The target is a cyclic nucleotide-binding domain protein from Leptospiraceae: MNFLQLPIWKKIIKKKGTSNPEIIRFLRETSVFGKLKRRTLHEIARLVHVRQYSEGEEIFRQGEAGAGFYMIFDGKVAIRSVRDGVELDLAHLDQHSFFGELSLFSEERRTATAIAQEPSTLLGFFQPDLKEIIETKPKIGIEILLSLTGVVVERLQKTNQLLEKAYYKGRQKNA

The starting design was a 64-residue, three-helix minibinder: MSKAMRNLEAQLLRHFEENKDKSPAEAIALAAPLVFERLSAGMSDDDAEEVVLRAVDKMRKARQ

A model of the two together, with the target as the first chain:
């Protein structure tokens, strides 16, 4: 008899544990969606999937197929990867942070494992959700796409800025 | 420094050693994927900046 199926099913993924007004307030406080119009925030709130995780539970594992991203409504998540047999701690995330967004745009596998560090409630937003809104309400879908693209652009710009700063600072010492 | 910051610093220093045949400018530019990955994983801008500046300074001193 396999008792793991019964207790594991008690790890409940519930869409109704978080009200729509609470989700909208949360979205306004995120960097990715906080500047979106009220109508667009309502559509995102309708489409997100509420997931609950226990301490130590993996949200997704390195090497798995990715299908979307997560926002941390409450709790803490660690991002880790294994490279050349060595486990690397990449980041520790808390409320209002998000991760995994690049899988909305590519078929690449997860490059890291996401692990709940305490009881956590996450909001999942996945490729089928994005496809649905683009097809049914394309102007709202475009606003969502631009916000997600803006995150990627900002990170590239910051990456370049940091590396340029490091280059020029050391160059002045050598000149 | 946090564990994540120490891990990034170690990765950057290894990257610079593996690319010691390249100029400092080239080695720094080729580090962009590592920095981008850590910002994408959620490392703060301030933490990433501190680590990058430290690692580049160490690389230059090692190559002097």
């Amino acid at each position: 008899m396999n008792f793991l199926q019964l207790p594991i099913w008690k790890k409940i993924i519930k869409k109704k544990g978080t009200s729509n007004p609470e989700i909208i307030r949360f979205l306004r406080e995120t960097s990715v969606f906080g500047k979106l119009k009220r109508r667009t925030l309502h559509e995102i709130a309708r489409l997100v999937h509420v997931r609950q995780y226990s301490e130590g539970e993996e949200i997704f594992r390195q090497g798995e197929a990715g299908a979307g991203f997560y926002m941390i409504f409450d709790g803490k998540v660690a991002i880790r990867s294994v490279r050349d047999g060595v486990e690397l701690d990449l980041a520790h995330l808390d409320q209002h942070s998000f991760f995994g967004e690049l899988s909305l745009f590519s078929e690449e596998r997860r490059t890291a494992t996401a692990i709940a560090q305490e009881p956590s409630t996450l909001l999942g937003f996945f490729q089928p959700d994005l496809k649905e809104i683009i097809e049914t309400k394309p102007k709202i879908g475009i606003e969502i796409l631009l916000s997600l693209t803006g995150v990627v652009v900002e990170r590239l710009q910051k990456t370049n800025q940091l590396l340029e700063k490091a280059y020029y600072k050391g160059r002045q010492k050598n000149a | 420094m946090s564990k994540a910051m120490r891990n990034l610093e170690a990765q950057l220093l290894r990257h610079f050693e593996e690319n010691k045949d390249k100029s400092p400018a080239e080695a720094i530019a080729l580090a962009a994927p590592l920095v981008f990955e850590r910002l994408s994983a959620g490392m703060s801008d301030d933490d990433a900046e501190e680590v990058v500046l430290r690692a580049v300074d160490k690389m230059r001193k090692a190559r002097q």

The site had two parts: target strands bearing R83, L88, D89 and L90, and a helical stretch running onward from V152, where hydrophobic side chains lay among lysines and arginines. Below, residues numbered up to 64 are the binder's, and all higher numbers are the target's. Nothing was measured experimentally; all structures and outcomes are computed predictions.

## Variant 1: A32I and E49N

Binder A32 only grazed target T159 and L163, while E49 lay against L162 and formed a salt bridge with K165. Predicted affinity decreased, and the starting design was retained. The variant could not be placed reliably on the target, so a lost charge pair or crowding by isoleucine remain conjectures.

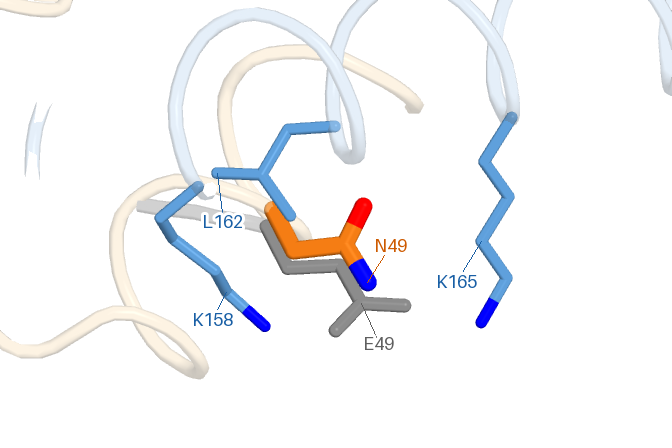
E49N, with the variant laid onto the earlier design's pose, showing the old side chain in gray, the new in orange and target K158, L162 and K165 in blue. Dashes in these pictures mark polar contacts in a single prediction; the text goes by what most predictions agree on, which may be fewer bonds.

## Variant 2: S40T and L53Q

Binder S40 touched target R155, and L53 rested on K165, A166 and K169. This variant was a far better predicted binder and became the best design so far. T40 reached L102, while Q53 kept A166 and K169. Threonine's methyl group may suit the leucine, and glutamine the lysine-rich surroundings, but neither substitution was tested alone.

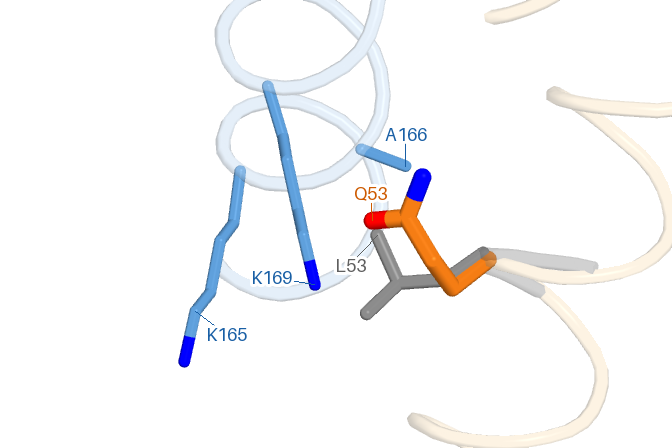
L53Q beside target K165, A166 and K169.

## Variant 3: F36N and Q53L

Binder F36 lay across target R155, L156 and T159, and Q53 met A166 and K169. Predicted affinity decreased sharply. N36 hydrogen-bonded to T159 but left the other two residues, and L53 traded K169 for K165. A small amide probably could not replace the ring's broad packing, although the returning leucine may also have cost something.

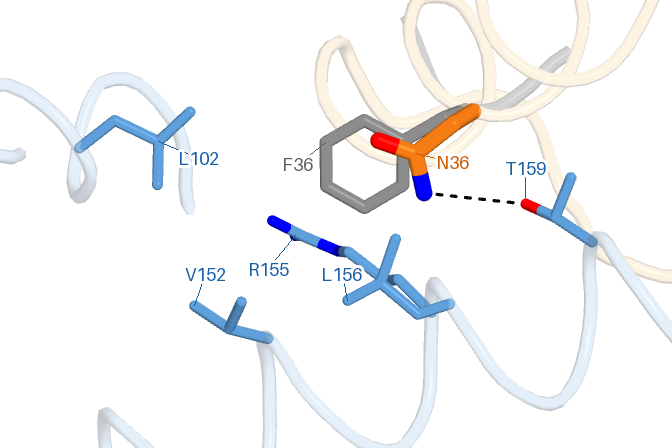
F36N among target L102, V152, R155, L156 and T159.

## Variant 4: K3Y and Q53L

Here Q53L, at the contact with target A166 and K169, was paired with replacing K3, which touched D89. The result was a much poorer predicted binder. Y3 still met D89, L53 again shifted to K165, and binder A4 lost L90. Two setbacks sharing Q53L suggest a preference for glutamine, though removing a positive charge beside D89 could also matter.

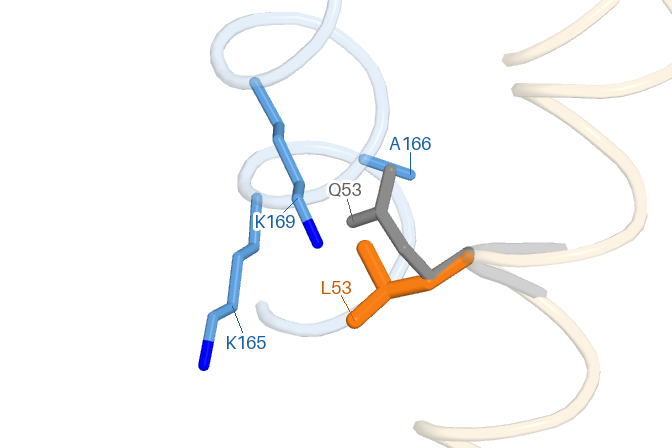
Q53L with target K165, A166 and K169.

## Variant 5: I28L and D45A

Binder I28 sat against target L163 and Y167, and D45 against K158. The pair was predicted to impair binding severely. L28 kept both partners, whereas A45 scarcely reached K158 or L162. Losing an acid near a lysine is a plausible cause, but leucine's different shape cannot be excluded.

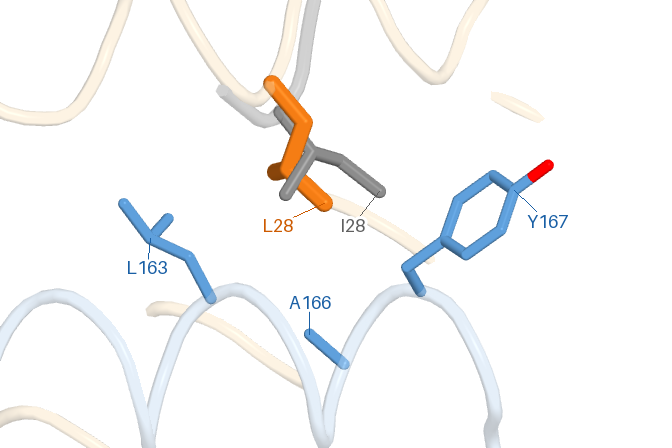
I28L near target L163, A166 and Y167.

## Variant 6: A41M and Q53D

Binder A41 contacted target L90, while Q53 lay along A166 and K169. Predicted affinity decreased. M41 met I79 instead of L90, and D53 formed a salt bridge with K169 but left A166. The new interactions apparently did not repay the lost packing.

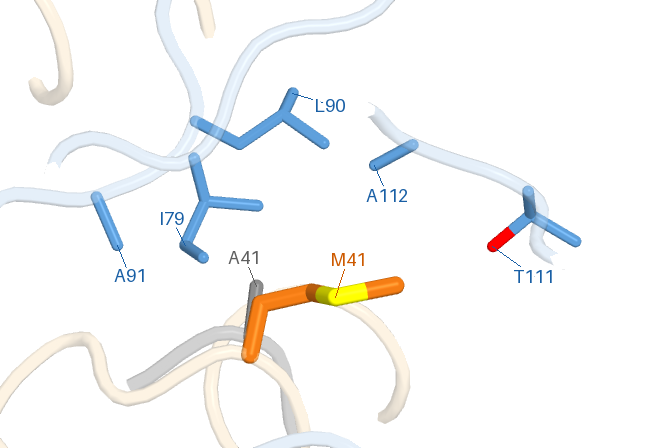
A41M with target I79, L90, A91, T111 and A112.

## Variant 7: R38Q and T40S

Binder R38 leaned on target L90, and T40 on L102. This was a far poorer predicted binder, so variant 2 remained the best design so far. No dependable model of the complex emerged, leaving no contacts to explain the decline.

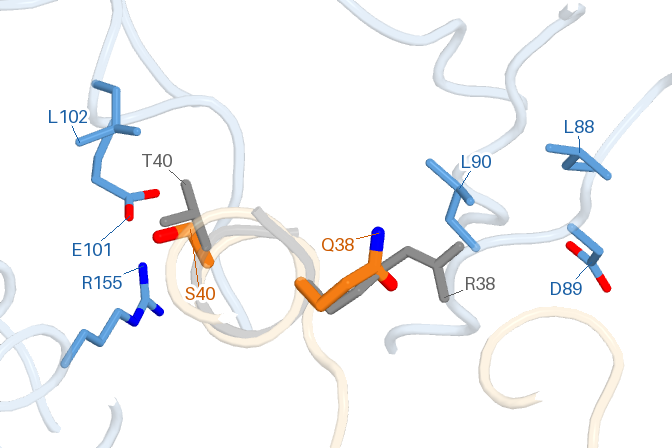
T40S and R38Q with target L88, D89, L90, E101, L102 and R155.

## Variant 8: A4P and R60F

Binder A4 touched target L90; R60 touched G170 and hydrogen-bonded to the backbone of Y167. Predicted affinity increased greatly, and both substitutions were carried forward. P4 spanned D89 through H92, and F60 covered Y167, G170, R171 and N174. Elsewhere, K3 gained a salt bridge with D89, L39 reached R155, and Q53 hydrogen-bonded to the backbone of A166.

Proline often suits a helix's first turn and may have fitted snugly against the strand. Because G170 has no side chain, it probably left room for a flat ring. Either change, or both, could explain the gain.

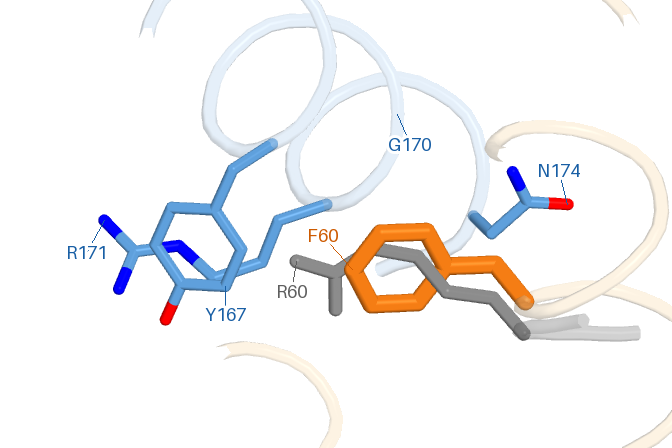
R60F beside target Y167, G170, R171 and N174.

## Variant 9: A25R and R38Y

Binder A25 contacted target Y167, and R38 contacted L90. The substitutions were predicted to improve binding, making this the best design so far. Both positions kept their partners. Nearby, A41 gained I79 and L39 exchanged packing on R155 for T159, while F36 lost T159 and K3 lost its salt bridge. Arginine may cover Y167 more fully, or tyrosine may better suit hydrophobic L90.

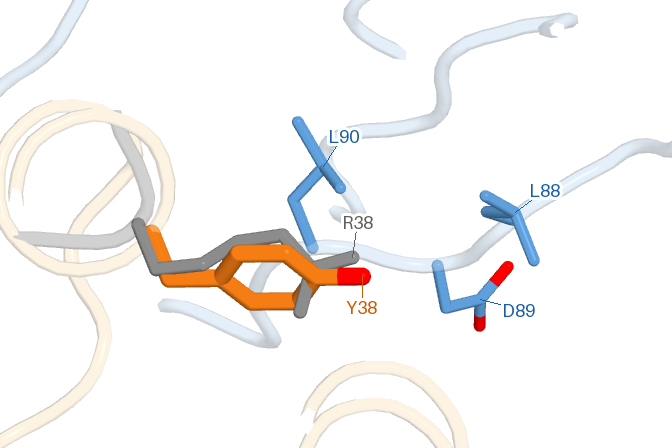
R38Y alongside target L88, D89 and L90.

## Variant 10: T40M and A41L

Binder T40 met target L102, and A41 met I79 and L90. Enlarging both decreased predicted affinity steeply. Yet M40 reached E101, L102, V152 and R155, and L41 kept its partners. P4 lost H92, hinting that the added bulk displaced the binder. More contact need not mean a better fit.

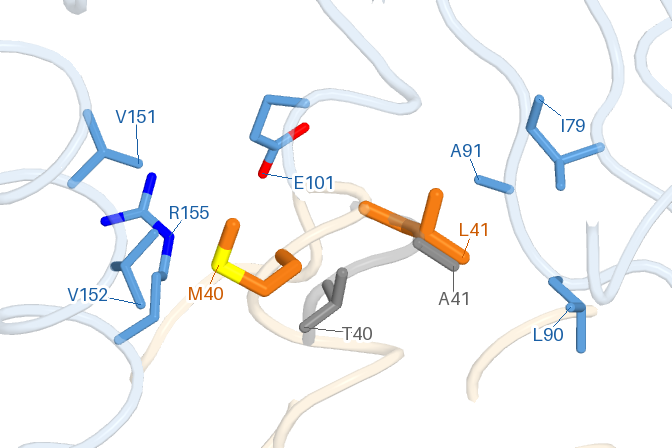
A41L and T40M amid target I79, L90, A91, E101, V151, V152 and R155.

## Variant 11: K3R and V56L

Binder K3 lay against target D89, and V56 against A166. These conservative substitutions gave a much poorer predicted binder. Both contacts persisted, but Q53 lost its hydrogen bond to the backbone of A166. The longer leucine may have pushed the helices apart, though K3R could have contributed.

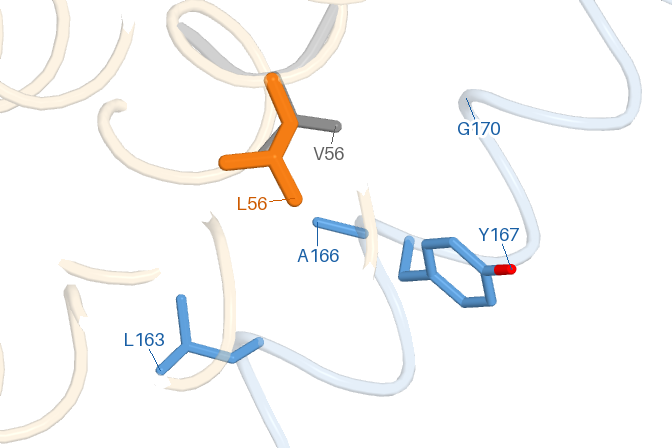
V56L near target L163, A166, Y167 and G170.

## Variant 12: A41G and F60L

Binder A41 touched target I79 and L90, and F60 spread over Y167, G170, R171 and N174. Shrinking both was predicted to impair binding. G41 made only glancing contacts, and L60 retained just G170. Lost packing is the likely reason, perhaps compounded by glycine loosening the helix.

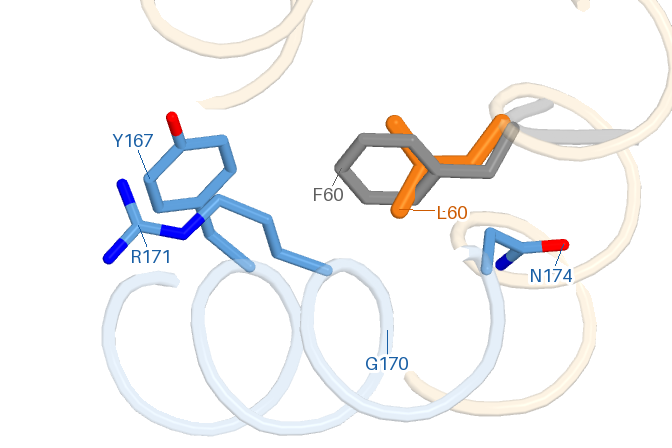
F60L with target Y167, G170, R171 and N174.

## Variant 13: R25K and Q64N

Binder R25 rested on target Y167, and Q64 hydrogen-bonded to both the backbone and side chain of N174. Predicted affinity was essentially unchanged, and the substitutions were not kept. K25 still met Y167, and N64 preserved the side-chain bond, suggesting that similar residues can serve at both positions.

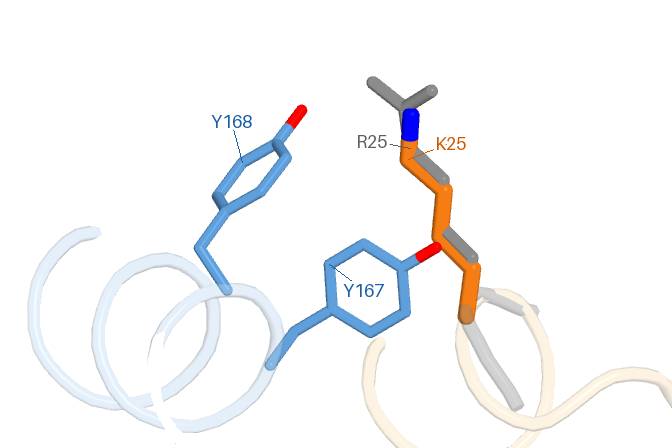
R25K beside target Y167 and Y168.

## Variant 14: I28V and T40S

Binder I28 contacted target L163 and Y167, and T40 contacted L102. This was a comparable predicted binder, so variant 9 stayed in place. V28 kept both partners, S40 made a hydrogen bond to R155 through its backbone, and binder V35 gained L163. This tolerance of serine points toward L53Q in variant 2 and R38Q in variant 7 as the larger influences, although the surrounding sequences differed.

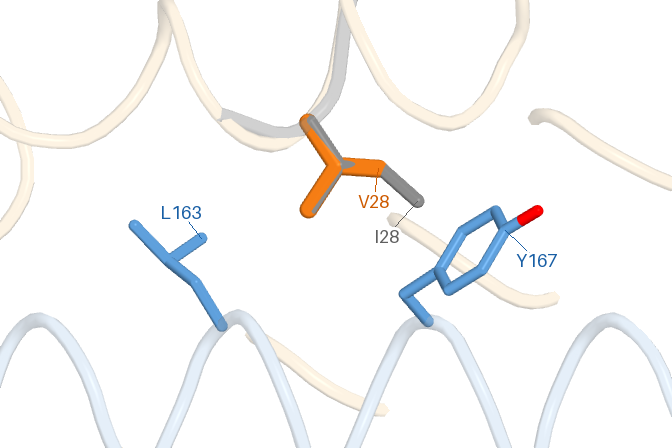
I28V against target L163 and Y167.

## Variant 15: Y38E and K61M

Binder Y38 lay on target L90, while K61 only brushed N174. Predicted affinity decreased greatly. Both replacements kept those contacts, but A41 lost I79 as L39 and T40 gained contacts with R155. With position 61 so peripheral, the likelier cause was placing an acid beside hydrophobic L90 and acidic D89.

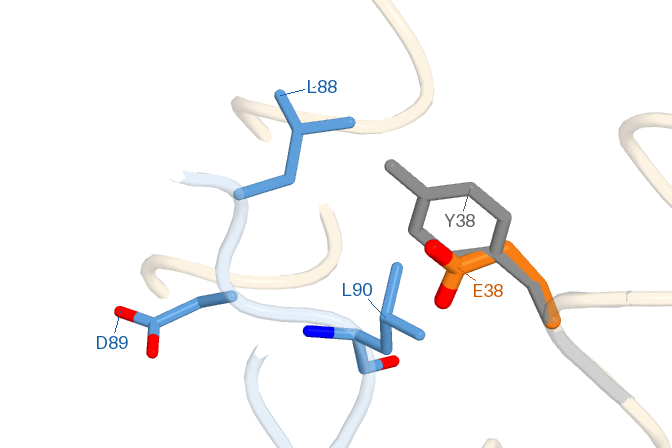
Y38E near target L88, D89 and L90.

## Variant 16: V52W and Q64L

Binder V52 nestled against target L162 and L163, and Q64 hydrogen-bonded to N174. The variant was a poorer predicted binder. W52 added A166 and a hydrogen bond to the backbone of L162, but L64 found no lasting partner. V35 and L39 lost T159, and Q53 lost its hydrogen bond to A166. Tryptophan may have shifted the interface while leucine released the binder's tail.

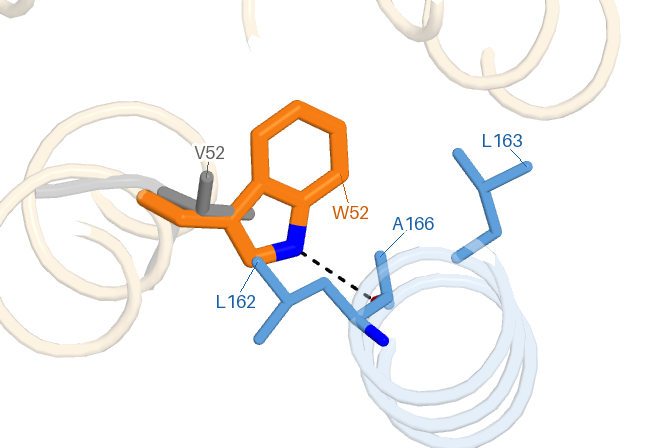
V52W with target L162, L163 and A166.

## Variant 17: P4R and L39V

Binder P4 covered target D89 through H92; L39 touched K158 and T159, with its backbone hydrogen-bonded to R155. The substitutions were predicted to impair binding strongly. R4 retained only L90 and A91, V39 touched only R155, and T40 lost L102. The fit probably loosened on both parts of the site.

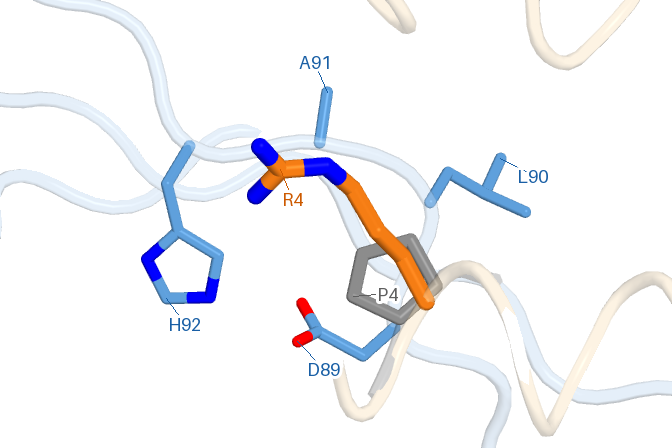
P4R along target D89, L90, A91 and H92.

## The final design and what the target favors

Variant 9 was the best overall and a far better predicted binder than the start, carrying A4P, A25R, R38Y, S40T, L53Q and R60F: MSKPMRNLEAQLLRHFEENKDKSPREAIALAAPLVFEYLTAGMSDDDAEEVVQRAVDKMFKARQ

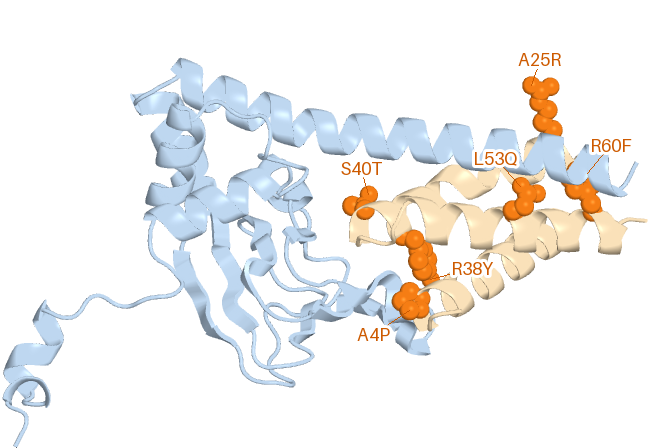
The final complex, with the target pale blue, the binder pale orange and side chains that differ from the start as orange spheres.

Against the target's strands, the predictions favored proline at binder position 4, tyrosine at 38 over L90, and alanine at 41 by I79 and L90. Small threonine or serine suited position 40. Along the target's helical stretch, they favored hydrophobic F36 and L39, compact valines at 52 and 56, glutamine at 53 by A166, and an aromatic ring at 60 over G170. Arginine or lysine served at 25 against Y167, acidic D45 and E49 faced target lysines, and an amide at 64 reached N174.

Since substitutions came in pairs, these individual preferences are inferences. The predictions argued against extra bulk at 40, 41, 52 and 56, an acid at 38, leucine at 53, and giving up the proline at 4 or the rings at 36 and 60.